# Side-chain replacements in a minibinder against a halobacterial DUF5666 protein

A proline, set in a loop between a helix and a strand, marked the site studied on the target, a DUF5666 domain-containing protein from Halobacteria. All structures and effects on binding were computed predictions, and none was measured.

Target sequence: MNRRAFLACVPTVALAGCFYRLGLAERVVVLEKTIEGVEVDLETGERRTVTLLTRRDGPEGPTYETVHDDLEGTVSDDEPLAFEGDLRQDLESTYPEIRLRARVCDSAPLEDPDAASGCRSVSIVSEDFDEVRVGDVIDVRESDDGIGLLEVHKRREDR

Starting minibinder, 94 residues: QKKLSVFLNPEIRELRIKLWVILKKLGPKYSHLLPYVSFSSPSPEEYLKNIEEGIKALEEELKKTKNEEEKKKLEEMIKILKEEEEIVKKFLNQ

Co-folded model of the target and the binder:
């Protein structure tokens, strides 16, 4: 980052937006959020990944596309997906590994999420997972291992 | 910046599965220790804190445990967590 470009940025909140304007961050739309569990057979050691919850954007707003049978009644369609509280405690006691994932896209029109483009599935840490919501526009740093959140640029309801 | 690479590390994942298997074989008496063996996409700093708290919790359980077979399992878990601690500390120092 050169000194002139950095000095053009306003205070701390704008610093994340400054990284985007400098080409140091990607701006993406969150199309889906997913919680996966890894099951382990104690006898054989075999591992299987199970989709537990998926919340996805749709033309009428975000909904839960997948709710595992064991989680029926623990979420409602109008709740954002977060990995916290009783849900976190229950899942951490059930699965040796919980994976938090997002499907992020370069573009995802509100009126037609099926027209989304540049989409990829990425890993995301629990702190960032709880901060972003389906339909948000976010600034991130991407790596082969996933994303790190820099800023929620715009909530879905403000798009 | 490299928040995600630590918890996606295959060596860390294998150690976490070993911990979970050992704890499940110990039985429901030790279920209060489950938060220290589950792997749930923490930041590296959060993960290191969880490891350190887990070692402390396991050492407290070890003091109370009379059964030699259970003691060996708890000691193995402490050894695994200390190995994880080394990996995470090296990552944080990069």
């Amino acid at each position: 980052m050169n000194r002139r470009a950095f000095l053009a940025c306003v205070p701390t909140v704008a610093l994340a937006g400054c990284f985007y304007r400098l080409g140091l961050a990607e701006r993406v739309v969150v199309l889906e959020k997913t919680i996966e569990g890894v099951e382990v057979d104690l006898e054989t050691g075999e591992r299987r990944t199970v989709t537990l919850l998926t919340r996805r954007d749709g033309p009428e707003g975000p909904t839960y596309e997948t709710v595992h049978d064991d989680l029926e009644g623990t979420v409602s369609d109008d709740e954002p997906l977060a990995f916290e509280g009783d849900l976190r405690q229950d899942l951490e006691s059930t699965y040796p590994e919980i994976r938090l994932r997002a499907r992020v896209c370069d573009s995802a029109p509100l009126e037609d999420p099926d027209a989304a483009s540049g989409c990829r599935s990425v890993s995301i840490v629990s702190e960032d997972f709880d901060e972003v919501r389906v339909g948000d526009v976010i600034d991130v740093r991407e790596s082969d291992d996933g994303i790190g959140l820099l800023e929620v640029h715009k909530r879905r309801e403000d798009r | 910046q490299k928040k995600l690479s630590v918890f996606l590390n295959p060596e860390i994942r294998e150690l976490r599965i070993k911990l979970w298997v050992i704890l499940k074989k110990l039985g429901p008496k030790y279920s209060h220790l489950l938060p220290y063996v589950s792997f749930s996409s923490p930041s590296p700093e959060e993960y290191l804190k969880n490891i350190e708290e887990g070692i402390k919790a396991l050492e407290e359980e070890l003091k109370k445990t009379k059964n030699e077979e259970e003691k060996k399992k708890l000691e193995e878990m402490i050894k695994i967590l200390k190995e994880e601690e080394e990996i995470v500390k090296k990552f944080l120092n990069q």

In the starting model, the binder's first helix lay against this proline, Pro96, and against target Val40, Leu42, Arg47 and Glu97. A binder loop, Ser38 to Ser41, ran alongside the target backbone near Ile98, while the binder's N-terminal tail reached toward target Val125 and Ile147. Each mutant was made from, and compared with, the best design so far, termed the incumbent.

## Glu14→Asp

The replacement Glu14→Asp was predicted to leave binding essentially unchanged. In the binder's first helix, Glu14 formed a salt bridge with target Arg47, and aspartate preserved it despite being one methylene group shorter. The starting design remained the incumbent.

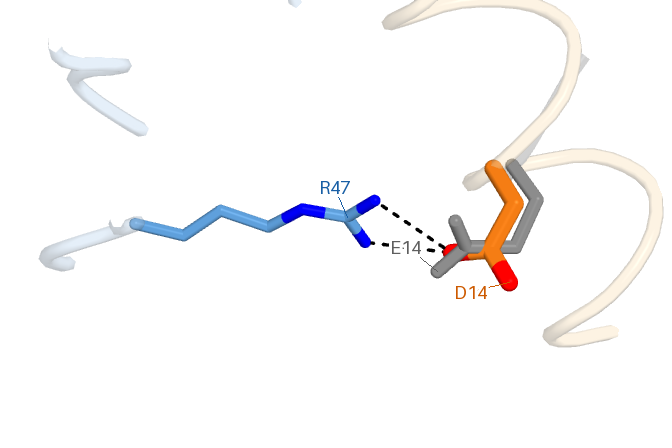
Glu14→Asp beside target Arg47, with the old side chain in gray, the new one in orange and the target residue in blue. Dashes in these pictures mark polar contacts in a single prediction; the discussion ignores those that don't recur across predictions.

## Ser43→Val

Predicted binding was about the same with Ser43→Val, which was not retained. Serine at this loop position only grazed target Val125, and valine only grazed target Glu127, suggesting a peripheral site.

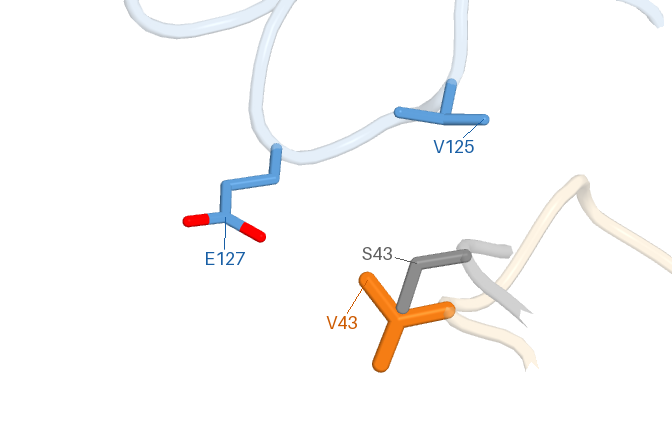
Ser43→Val with target Val125 and Glu127.

## Ser38→Asn

Ser38→Asn was predicted neither to strengthen nor to weaken binding, so the incumbent stood. The loop serine rested against target Glu92, whereas asparagine hydrogen-bonded to the backbone of target Glu92 and Tyr95. Losses elsewhere, including the backbone bond from binder Phe39 to target Pro96, may have offset this gain.

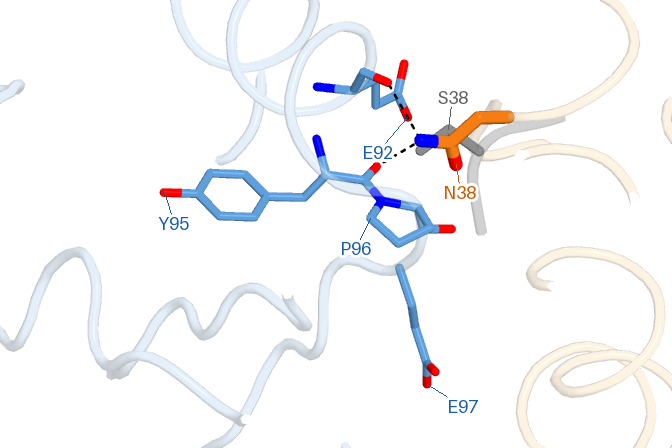
Ser38→Asn with target Glu92, Tyr95, Pro96 and Glu97.

## Glu14→Ser

Glu14→Ser was predicted to weaken binding and was discarded. The short, neutral serine gave up the salt bridge to target Arg47 and found no lasting partner. Binder Ile17 and Val21 also lost their packing against target Arg47 and Leu42, respectively, so the bridge may have helped to seat the helix.

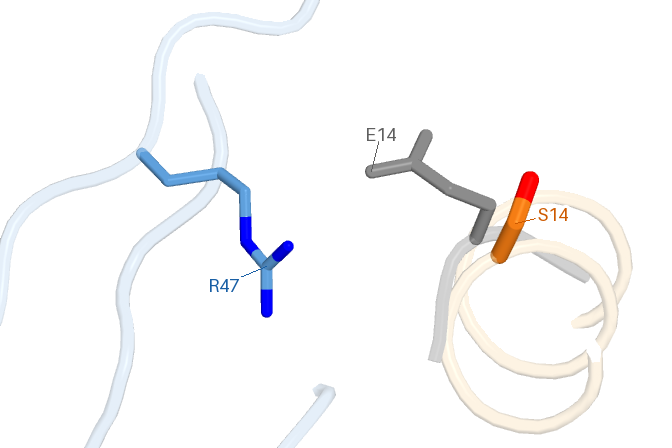
Glu14→Ser beside target Arg47.

## Trp20→Tyr

Weaker binding was predicted for Trp20→Tyr, and tryptophan was kept. From the first helix, its indole lay against target Leu42, Tyr95 and Pro96. Tyrosine added a hydrogen bond to the backbone of target Thr94 but no longer reached Tyr95, and binder Val21 parted from target Leu42. The new bond apparently could not compensate for a smaller ring surface.

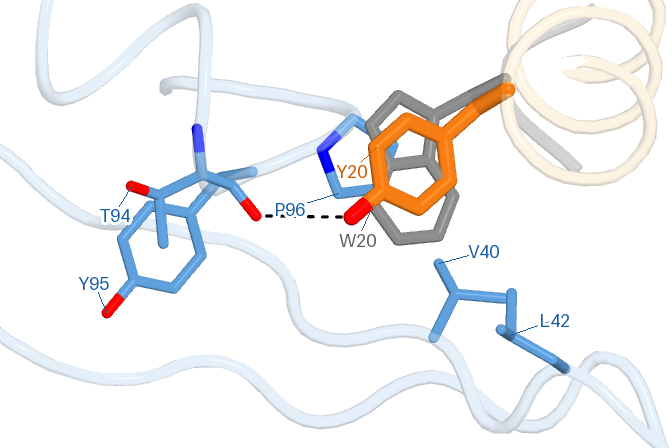
Trp20→Tyr among target Val40, Leu42, Thr94, Tyr95 and Pro96.

## Lys64→Glu

The charge reversal Lys64→Glu made no appreciable difference to predicted binding and was not carried forward. Neither side chain at this position in the third helix made sustained contact with the target.

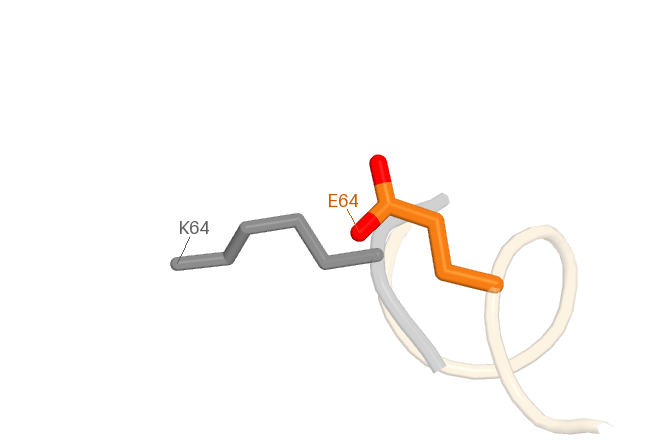
Lys64→Glu, with no target residue near enough to be drawn.

## Leu4→Tyr

With Leu4→Tyr, predicted binding stayed level and the incumbent was unchanged. Tyrosine preserved the tail's contacts with target Gly146 and Ile147 and extended to target Ser143. Meanwhile, binder Gln1 lost its packing against target Arg141, and binder Ser41 its hydrogen bond to the backbone of target Ile98.

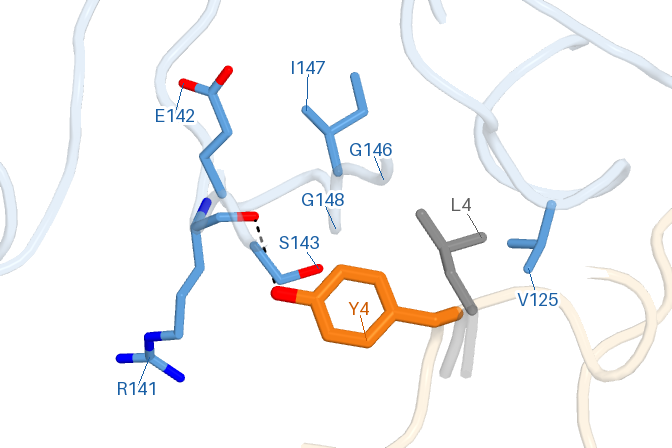
Leu4→Tyr with target residues including Arg141, Ser143, Gly146 and Ile147.

## Phe39→Tyr

Phe39→Tyr was predicted to strengthen binding, and this mutant became the incumbent. Both residues paired their backbone with target Pro96 and Ile98, an interaction that does not involve the added hydroxyl. Tyrosine lost the packing against target Glu97, and binder Gln1 lost its packing against target Arg141. These contacts did not explain the improvement.

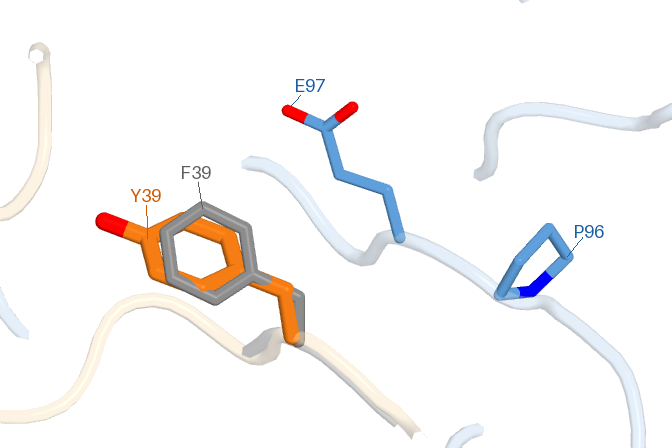
Phe39→Tyr beside target Pro96 and Glu97.

## Glu14→Asp

Made in the design carrying Tyr39, Glu14→Asp was predicted to weaken binding and was rejected. The salt bridge to target Arg47 again survived, and binder Ile17 gained contact with target Pro96, but binder Ser41 lost its hydrogen bonds to the backbone of target Ile98 and Leu100. The shorter acid may have required a shift that this background tolerated less well than the original.

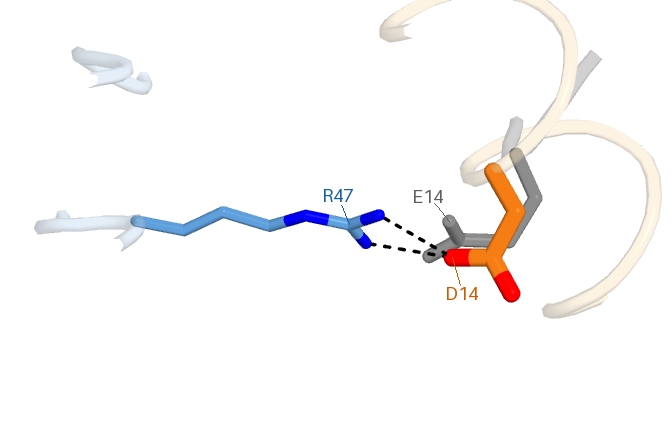
Glu14→Asp with target Arg47.

## Arg13→Glu

Binding was predicted to weaken with Arg13→Glu, so arginine stayed. In the first helix, it formed a salt bridge with target Glu97 while lying near the like charge of target Arg99. Glutamate inverted the arrangement, pairing with Arg99 but sitting close to Glu97. Binder Glu46 also lost its bridge to target Arg88, suggesting that the two arrangements positioned the binder differently.

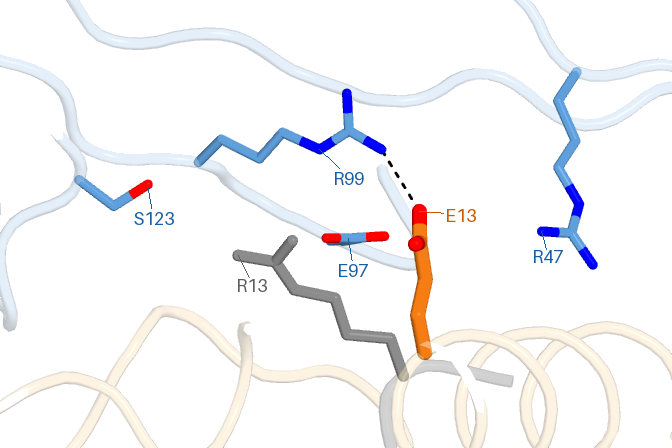
Arg13→Glu with target Arg47, Glu97, Arg99 and Ser123.

## Ser5→Ala

Ser5→Ala was predicted to strengthen binding and joined Tyr39 in the incumbent. Neither residue at this tail position engaged the target consistently, so the effect was probably indirect. Binder Ile17 gained packing against target Pro96 and binder Ser38 a hydrogen bond to the backbone of target Tyr95, while binder Leu8 left target Asp145.

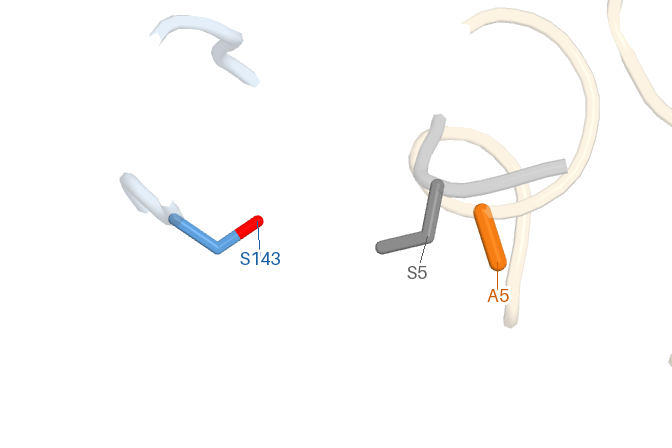
Ser5→Ala near target Ser143.

## Ser38→Trp

The Ser38→Trp mutant was predicted to bind far more weakly and was dropped. Serine had fitted against target Glu92 and bonded to the backbone of target Tyr95; with tryptophan, the binder could not be placed reliably. Since asparagine had been tolerated, the likely difficulty was the bulk of an indole so close to the target backbone.

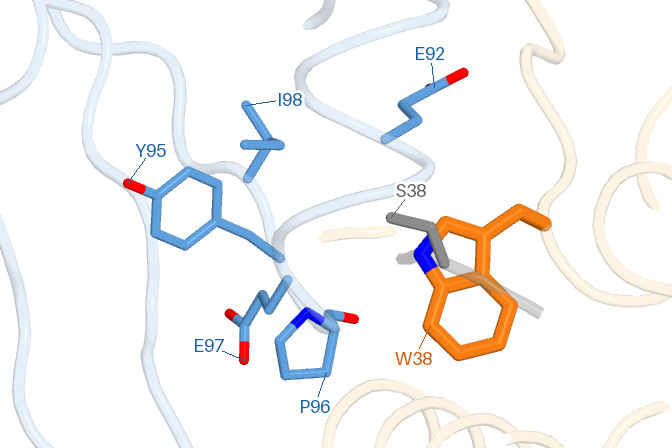
Ser38→Trp with target Glu92, Tyr95, Pro96, Glu97 and Ile98.

## Glu14→Trp

Glu14→Trp was predicted to weaken binding greatly, and glutamate was retained. The salt bridge to target Arg47 gave way to a glancing contact. Binder Trp20, Lys24 and Leu34 gained interactions around target Glu92 and Ser93, but others disappeared, including the bridge from binder Lys3 to target Asp128. As with serine, losing the charge probably mattered, and the added bulk may have compounded it.

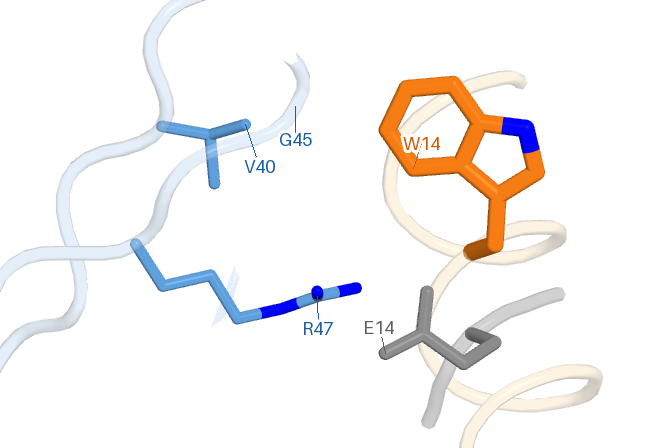
Glu14→Trp with target Val40, Gly45 and Arg47.

## Ile17→Arg

A large loss of predicted binding followed Ile17→Arg, leaving the incumbent in place. From the first helix, isoleucine had nestled among target Val40, Arg47 and Pro96. The mutant yielded no trustworthy arrangement of the complex, but a long cation would plausibly suit neither the nonpolar surface nor the adjacent target arginine.

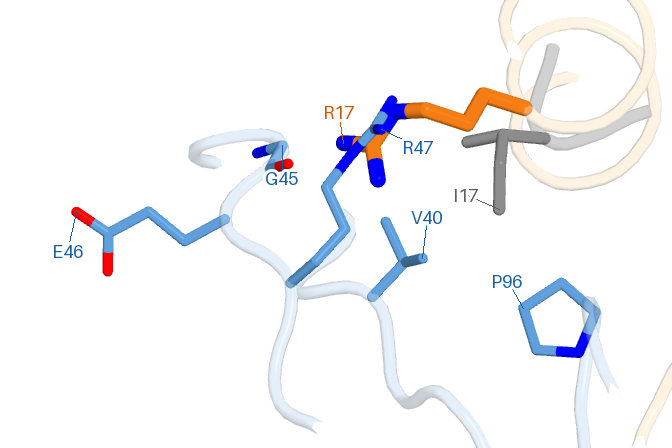
Ile17→Arg, overlaid on the earlier design's pose, with target residues including Val40, Arg47 and Pro96.

## Leu4→Tyr

In the design carrying Ala5 and Tyr39, Leu4→Tyr was predicted to weaken binding and was set aside. This time tyrosine reached target Ser143 at the expense of leucine's contacts with target Gly146 and Ile147. Binder Leu8 regained target Asp145, but binder Lys3, Trp20 and Ser38 lost interactions with target Asp128, Ser93 and Tyr95, respectively. Tolerance of the larger ring thus seemed to depend on the rest of the sequence.

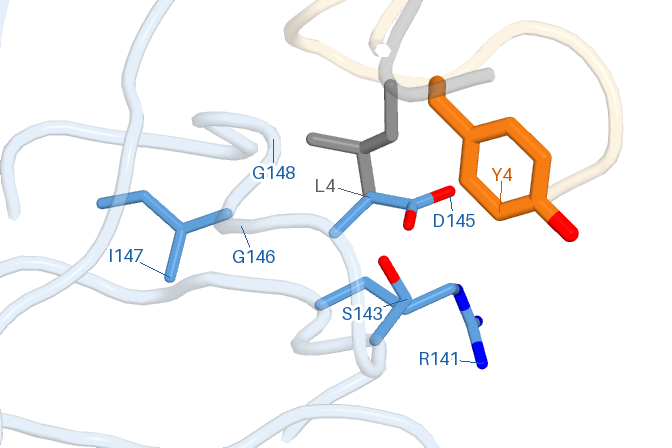
Leu4→Tyr with target residues including Ser143, Asp145, Gly146 and Ile147.

## Trp20→Met

Trp20→Met was predicted to weaken binding severely and was not adopted. In the incumbent, the indole covered target Ser93, Thr94, Tyr95 and Pro96, whereas the mutant's position on the target was too uncertain to assign contacts. Together with the tyrosine result, this suggested a need for a broad, rigid aromatic face, which flexible methionine lacks.

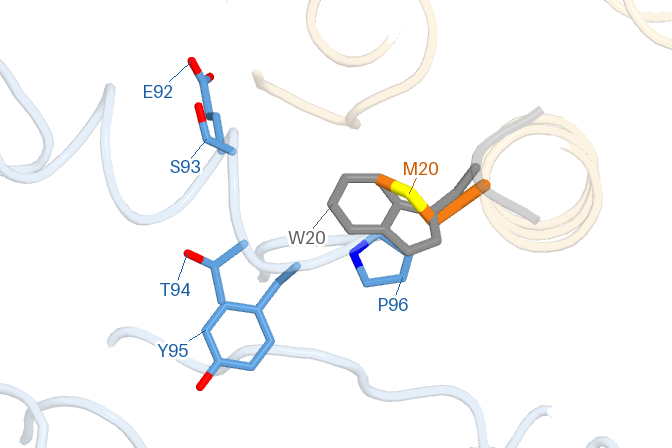
Trp20→Met beside the target segment from Glu92 to Pro96.

## Ile12→Val

Stronger binding was predicted for Ile12→Val, which entered the incumbent. Neither side chain at this first-helix position held a contact with the target, and the only change elsewhere was that binder Phe7 left target Ser123. The contacts offered no explanation for the gain.

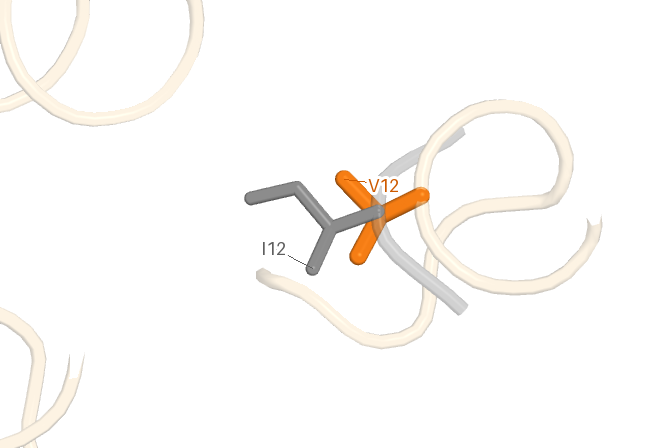
Ile12→Val, with no target residue within drawing distance.

## Arg13→Val

Arg13→Val was predicted to weaken binding sharply, and the incumbent stood. Short and uncharged, valine merely brushed target Glu97, where arginine had formed a salt bridge. Binder Trp20 lost contact with target Ser93 and, as in the glutamate mutant, binder Glu46 lost its bridge to target Arg88. Arginine may therefore have helped to align the wider interface.

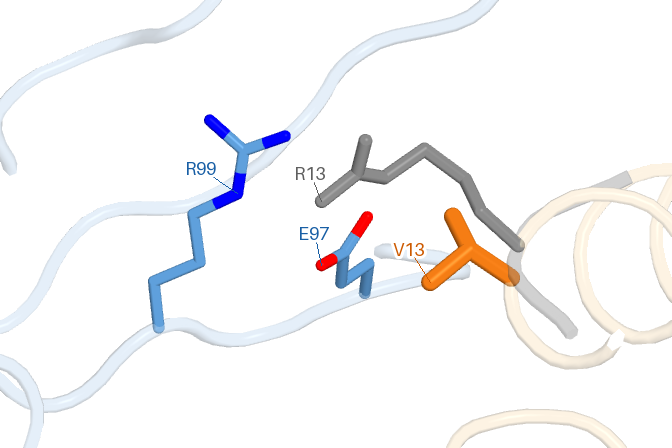
Arg13→Val with target Glu97 and Arg99.

## The resulting design and the preferences of the site

The best design was Ser5→Ala + Ile12→Val + Phe39→Tyr. It was predicted to bind far more strongly than the starting minibinder, and its interface was modelled with confidence.

Final sequence: QKKLAVFLNPEVRELRIKLWVILKKLGPKYSHLLPYVSYSSPSPEEYLKNIEEGIKALEEELKKTKNEEEKKKLEEMIKILKEEEEIVKKFLNQ

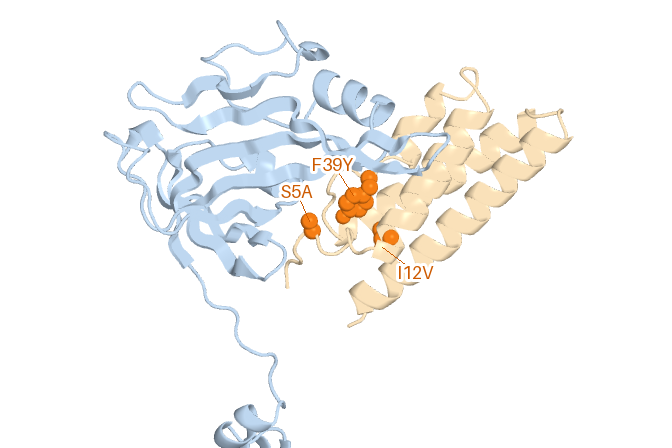
The whole final complex, with the target in pale blue, the binder in pale orange and the side chains that differ from the start as orange spheres.

The predictions favored a first helix that combined complementary charges with nonpolar packing. Arginine was preferred at binder position 13, opposite target Glu97, and an acid at position 14, opposite target Arg47, with glutamate more dependable than aspartate. Binder Ile17 supplied a branched nonpolar side chain between target Val40 and Pro96, and binder Trp20 a broad ring over target Ser93 to Pro96.

In the binder loop, the models favored a small polar residue at position 38 and tyrosine over phenylalanine at 39, whose backbone paired with the target's. Binder Ser40 and Ser41 added hydrogen bonds, and binder Glu46 a bridge to target Arg88, although these positions were not varied. Binder Ala5 and Val12 were favored without steady target contacts of their own.

The changes to avoid, on these predictions, were removing or reversing the charge at binder position 13, removing it at 14, placing arginine at 17, shrinking Trp20, and introducing a bulky ring at 38 or, less consistently, at 4.